The target is a metalloprotease from Defluviimonas sp.

Target sequence, possibly a single domain of the protein: MRCDAPLVTAEARTPELARATCGAVSEALEALGRCGLTMMQPLLVTVLAAPEHPVHGVCLGYYDSHSRCISVAEPARYPALLPAGDARRDLPPDRLFRGLVAHEVAHAVIAQLPGGTKVAPEHHEFIAAVFEMEVYGPESRAALLAADPVRAEGSRDMVNMGIYALAPRVFGNNAWALYQAEPDGCALVRGIVSGERALGFR

Starting nanobody, numbered sequentially rather than by an antibody scheme: EVQLQASGGGLVQAGGSLRLSCAASRSISSFIFVGWYRQAPGKQRELVASIYDGDYIYYPDSVKGRFAISRDNAENTVYLQMNSLKPEDTAVYYCNTANYLHRNFWGQGTQVTVSS

Co-folded model of the target and the binder:
Amino acid sequence: MRCDAPLVTAEARTPELARATCGAVSEALEALGRCGLTMMQPLLVTVLAAPEHPVHGVCLGYYDSHSRCISVAEPARYPALLPAGDARRDLPPDRLFRGLVAHEVAHAVIAQLPGGTKVAPEHHEFIAAVFEMEVYGPESRAALLAADPVRAEGSRDMVNMGIYALAPRVFGNNAWALYQAEPDGCALVRGIVSGERALGFR
Amino acid sequence: EVQLQASGGGLVQAGGSLRLSCAASRSISSFIFVGWYRQAPGKQRELVASIYDGDYIYYPDSVKGRFAISRDNAENTVYLQMNSLKPEDTAVYYCNTANYLHRNFWGQGTQVTVSS
């Protein structure tokens, strides 16, 4: 299905889910665009019952920079795929779906930008988490922040792949807190992509 | 589903070396994250080496230049080479893997004791 957003194609098991995916991608692109992060190349988004990374196995979603394809799990699969204790399990499924799509769209857009191929994994995940949290909306964000408290200003030391791997909700909540504490969060994000800014190492 | 077993710890003099091994019951190439952590008595567990996405290696400043993580996919084993050991490196060392769903799998620890 071609989306109203130019250069975007969505594939899903049902036409309703494909339309919802187009809406989710549009919301994500609008959020990224407000920070000056603009999609430059075609994007295919495929919604699957069980997305499977070719090397790393079953996942909630991933972006493949070689094919410029996003794969995301169907909302019905989230209870089985999310770890026990992940507060995202309690979000409205449509909000969670839109947040997960925004997470992967952020990876795709960064990869298309100048300097994007040199962005470190922890910074890729930082930016993806910011836009995931943005798209969740204020009620869902408040619930997630309450479930896994972090410092109000965040901590630069927590932007690392060890925290991401061990405590993904703490990583995501910290990413949002750092972004919100920044006088110009969008300038921080753009600076990370260009290589002019860097966040904490640990 | 994944069983990890860390080994190779022991007593060593300051300035010495040890090589830790972490054997996995499944292929380690399929995990997005593999890491070595340590925990000293009364302290929080800390990451000391990791490999993300097959080739992104990280060390904290406290061990950088002294520790080296590697993996052998044919043997399903992750290694930690520890050189120039200091008494403050005394801890129980654990290996960990995580998949793309952030499910973490921990091995039993191996004790490293560095004497002055």

All structures and effects on binding described here were predicted by computation, and none was measured.

The first candidate carried L101E in the nanobody's CDR3, where the leucine lay against the target's V58, C59 and L81. It ranked far lower than the starting design, which remained the template. No reliable binding pose emerged. A carboxylate is costly to strip of water, and these nonpolar neighbors probably offered little in return.

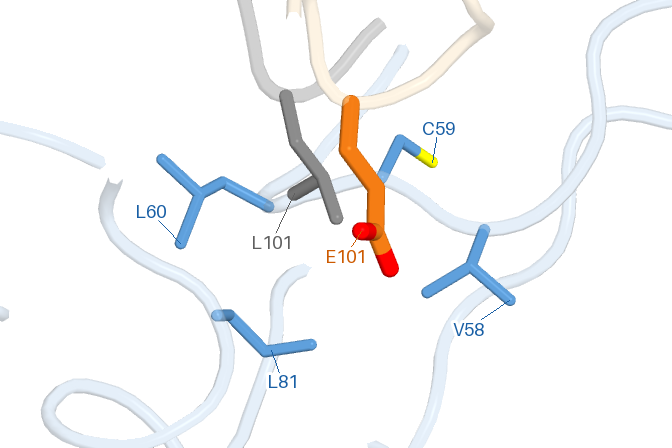
L101E overlaid on the template's pose near V58, C59, L60 and L81, with the old side chain gray, the new one orange and target residues blue. Throughout, dashed lines are the polar contacts of just the one model drawn; some don't hold up in repeat predictions, and the text doesn't count them.

In CDR2, Y56F removed the hydroxyl from a tyrosine that touched the target's P121 and E122 and hydrogen-bonded to E122. The mutation was expected to reduce affinity. The phenylalanine still met P121 but no longer engaged E122, which suggested that the hydroxyl was a useful link to the acidic side chain.

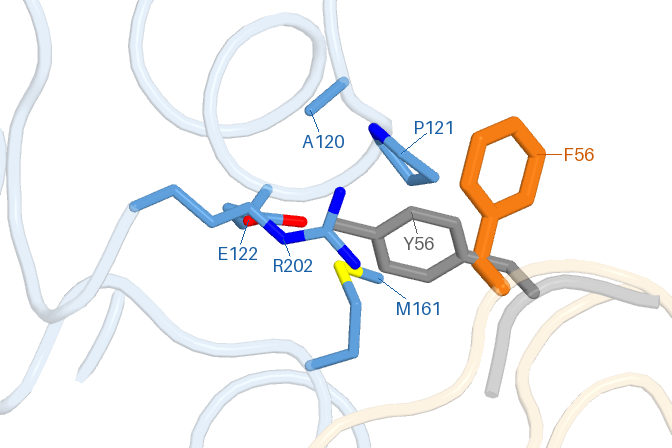
Y56F with the target's P121, E122, M161 and R202.

L101M put a longer, flexible, still nonpolar side chain in place of the leucine beside the target's V58, C59 and L81. This candidate came out far behind in the prediction and could not be placed on the target with confidence. Hydrophobicity alone was apparently not enough here, and leucine's compact, branched shape may have mattered too.

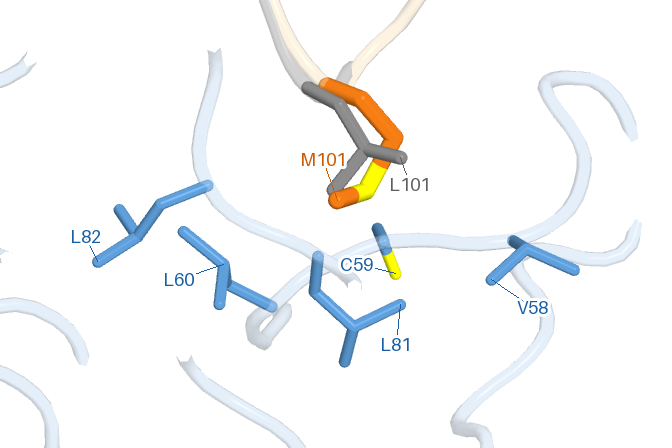
L101M beside the target's V58, C59, L60, L81 and L82.

The CDR3 mutation R103M replaced an arginine that hydrogen-bonded to the backbone of the target's A80. It was expected to hurt considerably, and the modelled complex was too uncertain to interpret. Methionine retains much of arginine's length but has neither its charge nor its side-chain hydrogen-bond donors, so the loss of that polar end was a plausible cause.

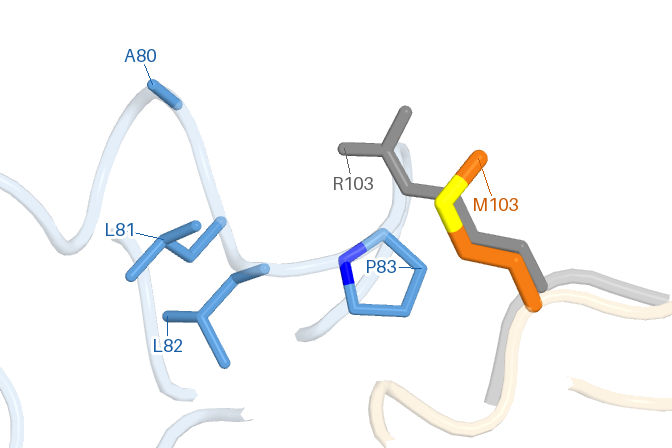
R103M overlaid on the template's pose by the target's A80, L81, L82 and P83.

F33L shrank a CDR1 side chain that rested on M161, G162 and A165 in a target helix. The ranking stayed about level, and the template kept its phenylalanine. Leucine reached M161 and A165 but not G162, so a smaller nonpolar group seemed able to do most of the ring's work in this design.

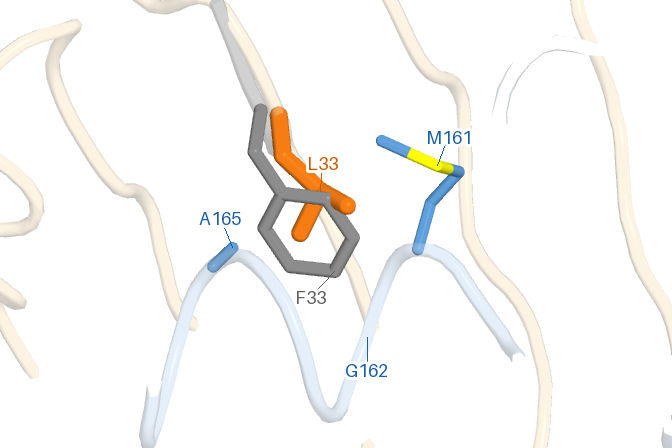
F33L against the target's M161, G162 and A165.

Next came D53P, at a CDR2 aspartate that formed a hydrogen bond with the target's H56. The candidate ranked much lower, with no dependable pose. Proline has no side-chain group to make that bond, and it also restricts the backbone. Either the missing bond or a distorted loop could have been responsible.

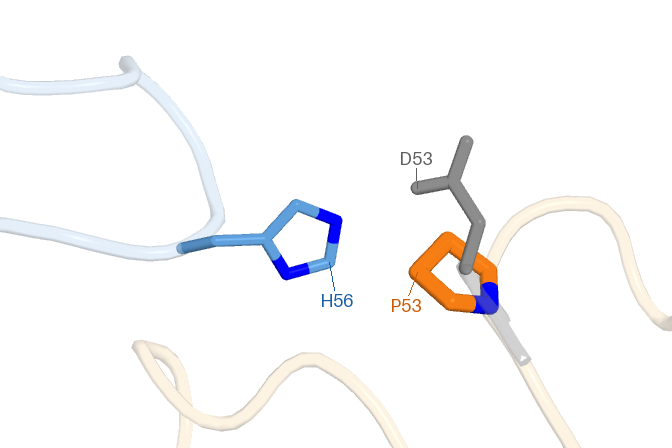
D53P overlaid on the template's pose next to the target's H56.

L101F tried an aromatic ring where the nanobody's leucine met the target's V58, C59 and L81. A large reduction in affinity was predicted, and the binding arrangement was left unresolved. The ring may have been too bulky or too flat for the site. Together with the methionine result, this pointed to a preference for a particular shape.

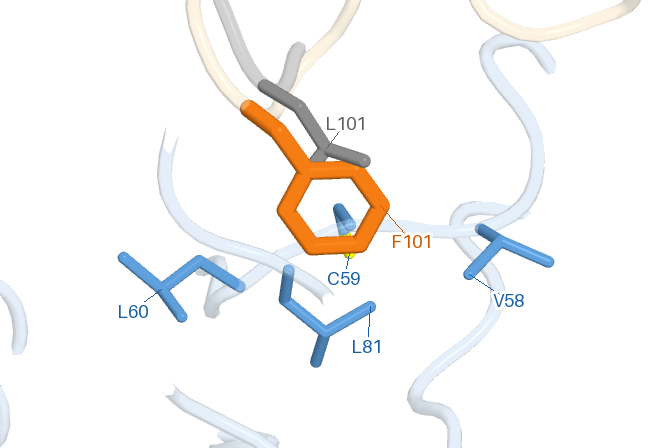
L101F among the target's V58, C59, L60 and L81.

Y58E exchanged a CDR2 tyrosine, which leaned on the target's R202, for a glutamate. It came out far ahead in the prediction and became the template. The new side chain touched the target's N160, M161 and F201 and hydrogen-bonded to the M161 backbone. In the nanobody framework, P60 now met F201, and K64 formed a hydrogen bond with that residue's backbone. Removing the ring may have let this flank of the nanobody settle closer, outweighing the proximity of the glutamate to the target's negatively charged E122.

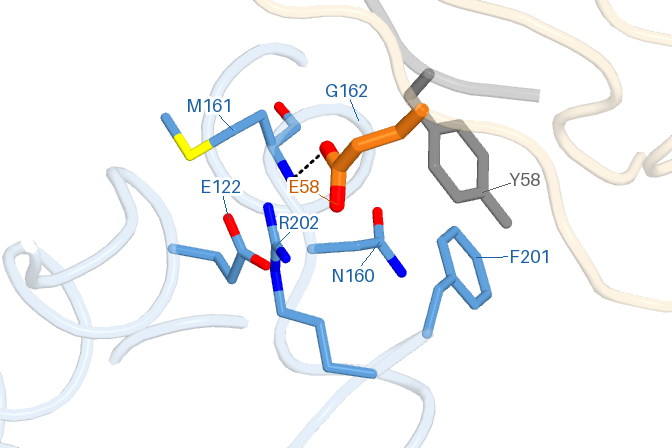
Y58E with the target's E122, N160, M161, F201 and R202.

On the Y58E template, I32M altered a CDR1 isoleucine in contact with the target's H56. It was expected neither to help nor to hurt appreciably, and was not carried forward. The methionine lay against the target's Y164 and A165 instead, apparently trading one contact surface for another of similar value.

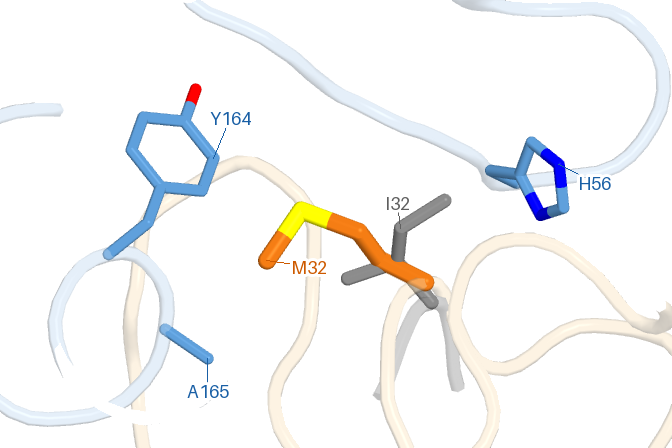
I32M with the target's H56, Y164 and A165.

H102V replaced a CDR3 histidine that sat against the target's Y164 and P168 and hydrogen-bonded to the backbone of Y164 and A165. The candidate fell far below the template in rank and yielded no trustworthy complex. Valine is shorter and its side chain cannot form hydrogen bonds, so it probably gave up both the fit of the ring and its polar grip on the helix.

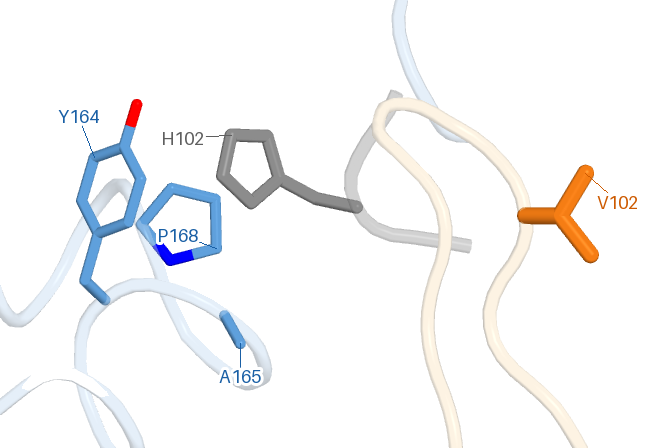
H102V overlaid on the template's pose near the target's Y164, A165 and P168.

Also in CDR3, Y100I changed a tyrosine nestled against the target's H53, H56 and C59. The mutation was expected to enhance affinity and was kept, making Y58E/Y100I the template. Isoleucine touched the same target residues, so the contacts did not explain the gain. A smaller, branched side chain may simply have fitted this loop more comfortably.

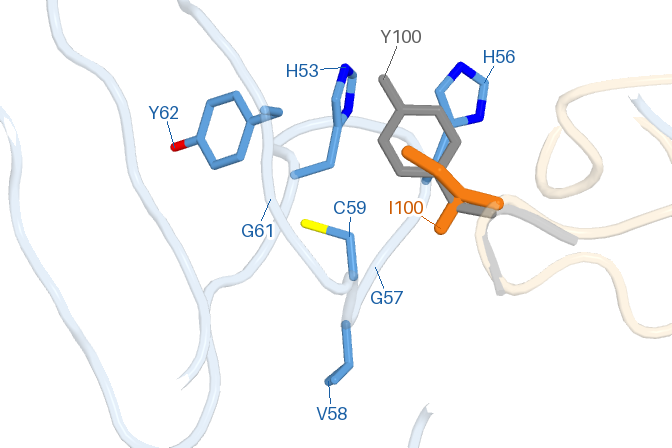
Y100I against the target loop containing H53, H56 and C59.

N104F introduced a ring at a CDR3 asparagine that touched the target's L166 and hydrogen-bonded to the backbone of A165. This candidate ranked higher, and the template became Y58E/Y100I/N104F. The phenylalanine lost the hydrogen bond but stayed on L166, while the nanobody's N96 and A98 gained contacts with L166 and A165, respectively. Fuller coverage of this nonpolar helix face probably more than paid for the missing bond.

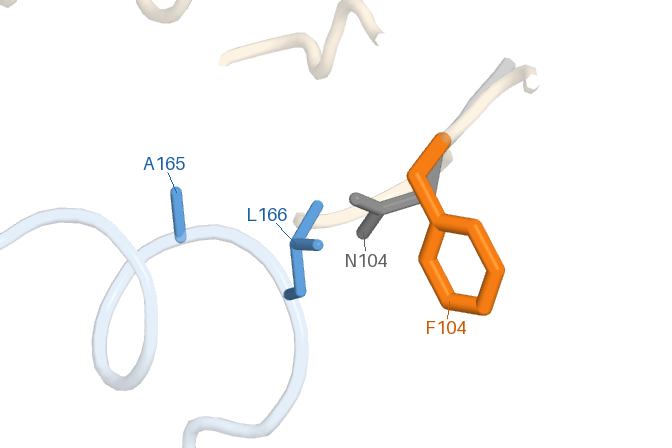
N104F beside the target's A165 and L166.

Y52M was made in CDR2, where the template's tyrosine rested against the target's M161. It was expected to hurt badly, and the nanobody could no longer be positioned reliably. That contact by itself did not account for so large an effect. The rigid ring may have supplied a shape, or support for its own loop, that a flexible methionine could not.

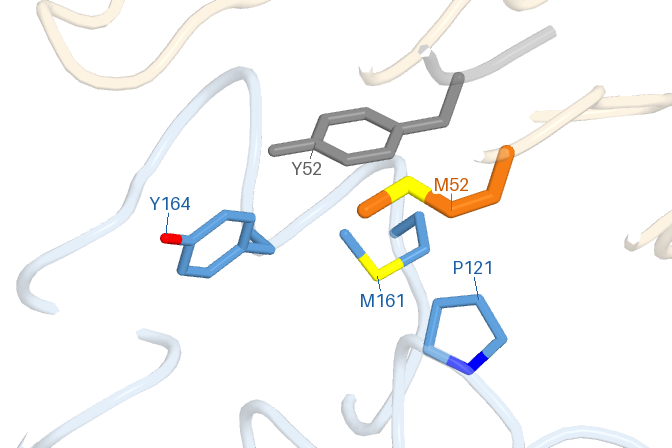
Y52M near the target's P121, M161 and Y164.

I100Y restored the original CDR3 tyrosine in place of the isoleucine touching the target's H53, H56 and C59. The reversion came out behind in the prediction. The contact partners were again unchanged and offered no explanation, but the preference for isoleucine held with F104 present as well.

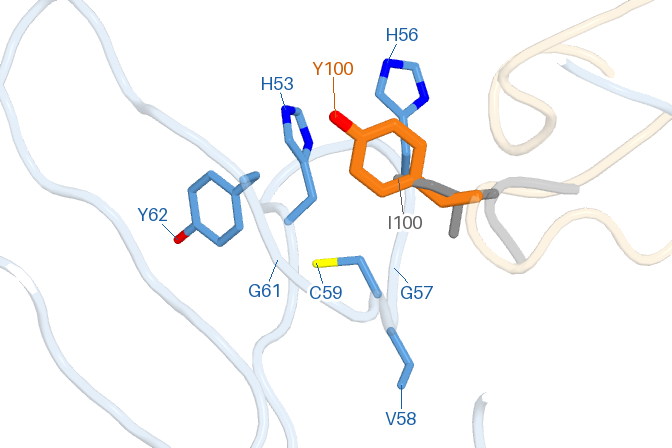
I100Y with the target's H53, H56 and C59.

L101I moved the branch point of a CDR3 side chain that, in this template, contacted the target's C59 and L81. The candidate ranked lower. Isoleucine kept C59 but lost L81, perhaps because branching nearer the backbone left less bulk at the tip. Even an isomer did not match leucine, in keeping with a site sensitive to shape.

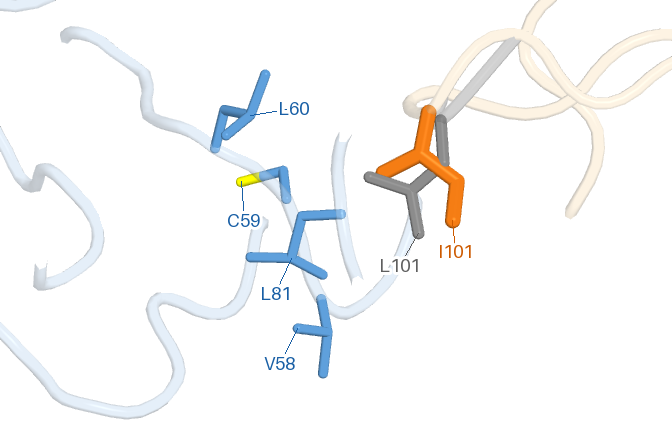
L101I with the target's V58, C59, L60 and L81.

E58Q neutralized the CDR2 glutamate, which lay near the target's E122, touched N160, M161 and F201, and bonded to the M161 backbone. The prediction was essentially a tie, so E58 stayed. Glutamine retained the backbone bond and the F201 contact and added a hydrogen bond to E122, though it no longer rested on N160 or the body of M161. The earlier gain therefore seemed to depend on size and hydrogen bonding, with no need for a negative charge.

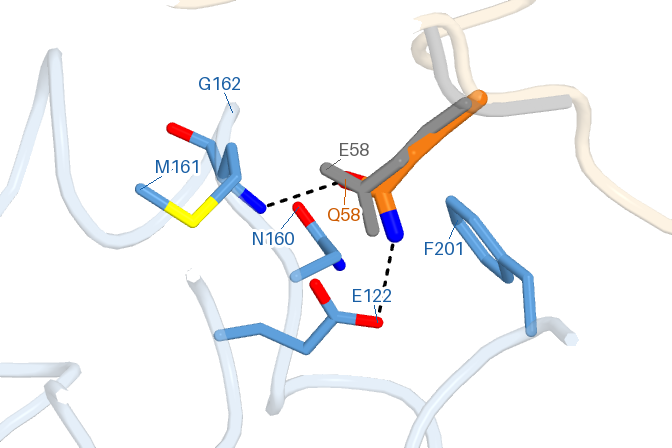
E58Q with the target's E122, N160, M161 and F201.

R103V shortened the CDR3 arginine, which by then only grazed the target's A80, L81 and L82. It was expected to reduce affinity. The valine touched the target's P83, and the nanobody adopted a different pose, making a local explanation uncertain. Since methionine had also ranked lower here, arginine's charge or polarity may have helped in ways its sparse contacts did not reveal.

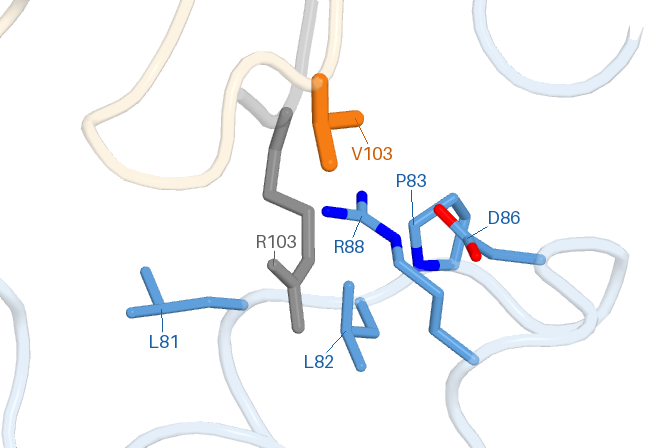
R103V near the target's L81, L82 and P83, with the template overlaid on the new pose.

F33I replaced the CDR1 ring, which now spanned the target's M161, G162, A165 and L166. This candidate came out behind the template in the prediction. Isoleucine reached only M161 and A165, and a new hydrogen bond from the backbone of the nanobody's S30 to the target's H56 evidently did not compensate. Leucine had been tolerated on an earlier template, so the cost could have reflected either isoleucine's branching or the loss of the L166 contact that the ring had since acquired.

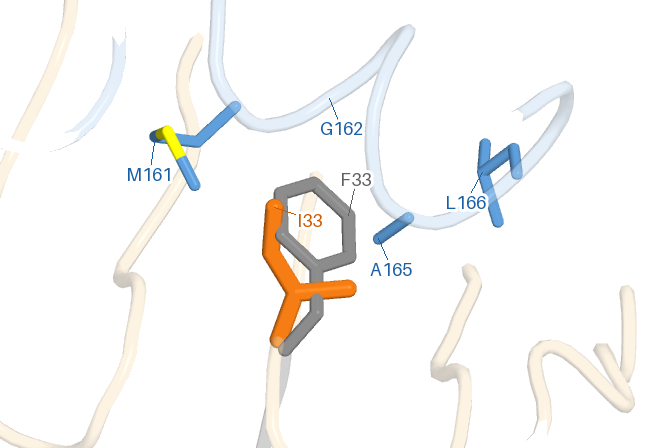
F33I against the target's M161, G162, A165 and L166.

The best design overall was Y58E/Y100I/N104F, which ranked far higher than the starting nanobody and had a confidently predicted interface.

Final sequence: EVQLQASGGGLVQAGGSLRLSCAASRSISSFIFVGWYRQAPGKQRELVASIYDGDYIEYPDSVKGRFAISRDNAENTVYLQMNSLKPEDTAVYYCNTANILHRFFWGQGTQVTVSS

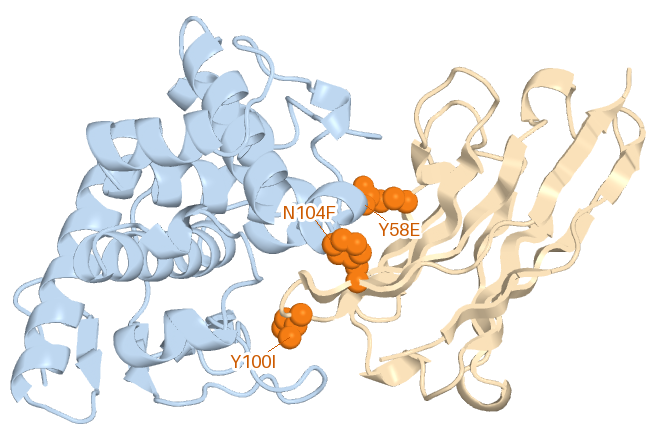
The final complex, with the target pale blue, the nanobody pale orange and the side chains of Y58E, Y100I and N104F as orange spheres.

The predictions favored nonpolar coverage of the target helix bearing M161, A165 and L166. The nanobody supplied this through Y52, F33 and F104, with the framework's Y37 and W106 also meeting L166. Against the target loop holding H53, H56 and C59, isoleucine was preferred to tyrosine at nanobody position 100. Position 101, which also reached the target's L81, favored leucine over every alternative tried, whether charged, flexible, aromatic or isomeric.

Polar groups were favored around that core. The nanobody's D53 bonded to the target's H56, its Y56 to E122 and R202, and its H102 to the backbone of Y164 and A165. At position 58, glutamate and glutamine served about equally, each bonding to the target's M161 backbone and touching F201. The predictions argued against tyrosine at 58, proline at 53, methionine at 52 and isoleucine at 33, and against nonpolar replacements for the nanobody's Y56, H102 or R103, even where the original residue appeared to touch little.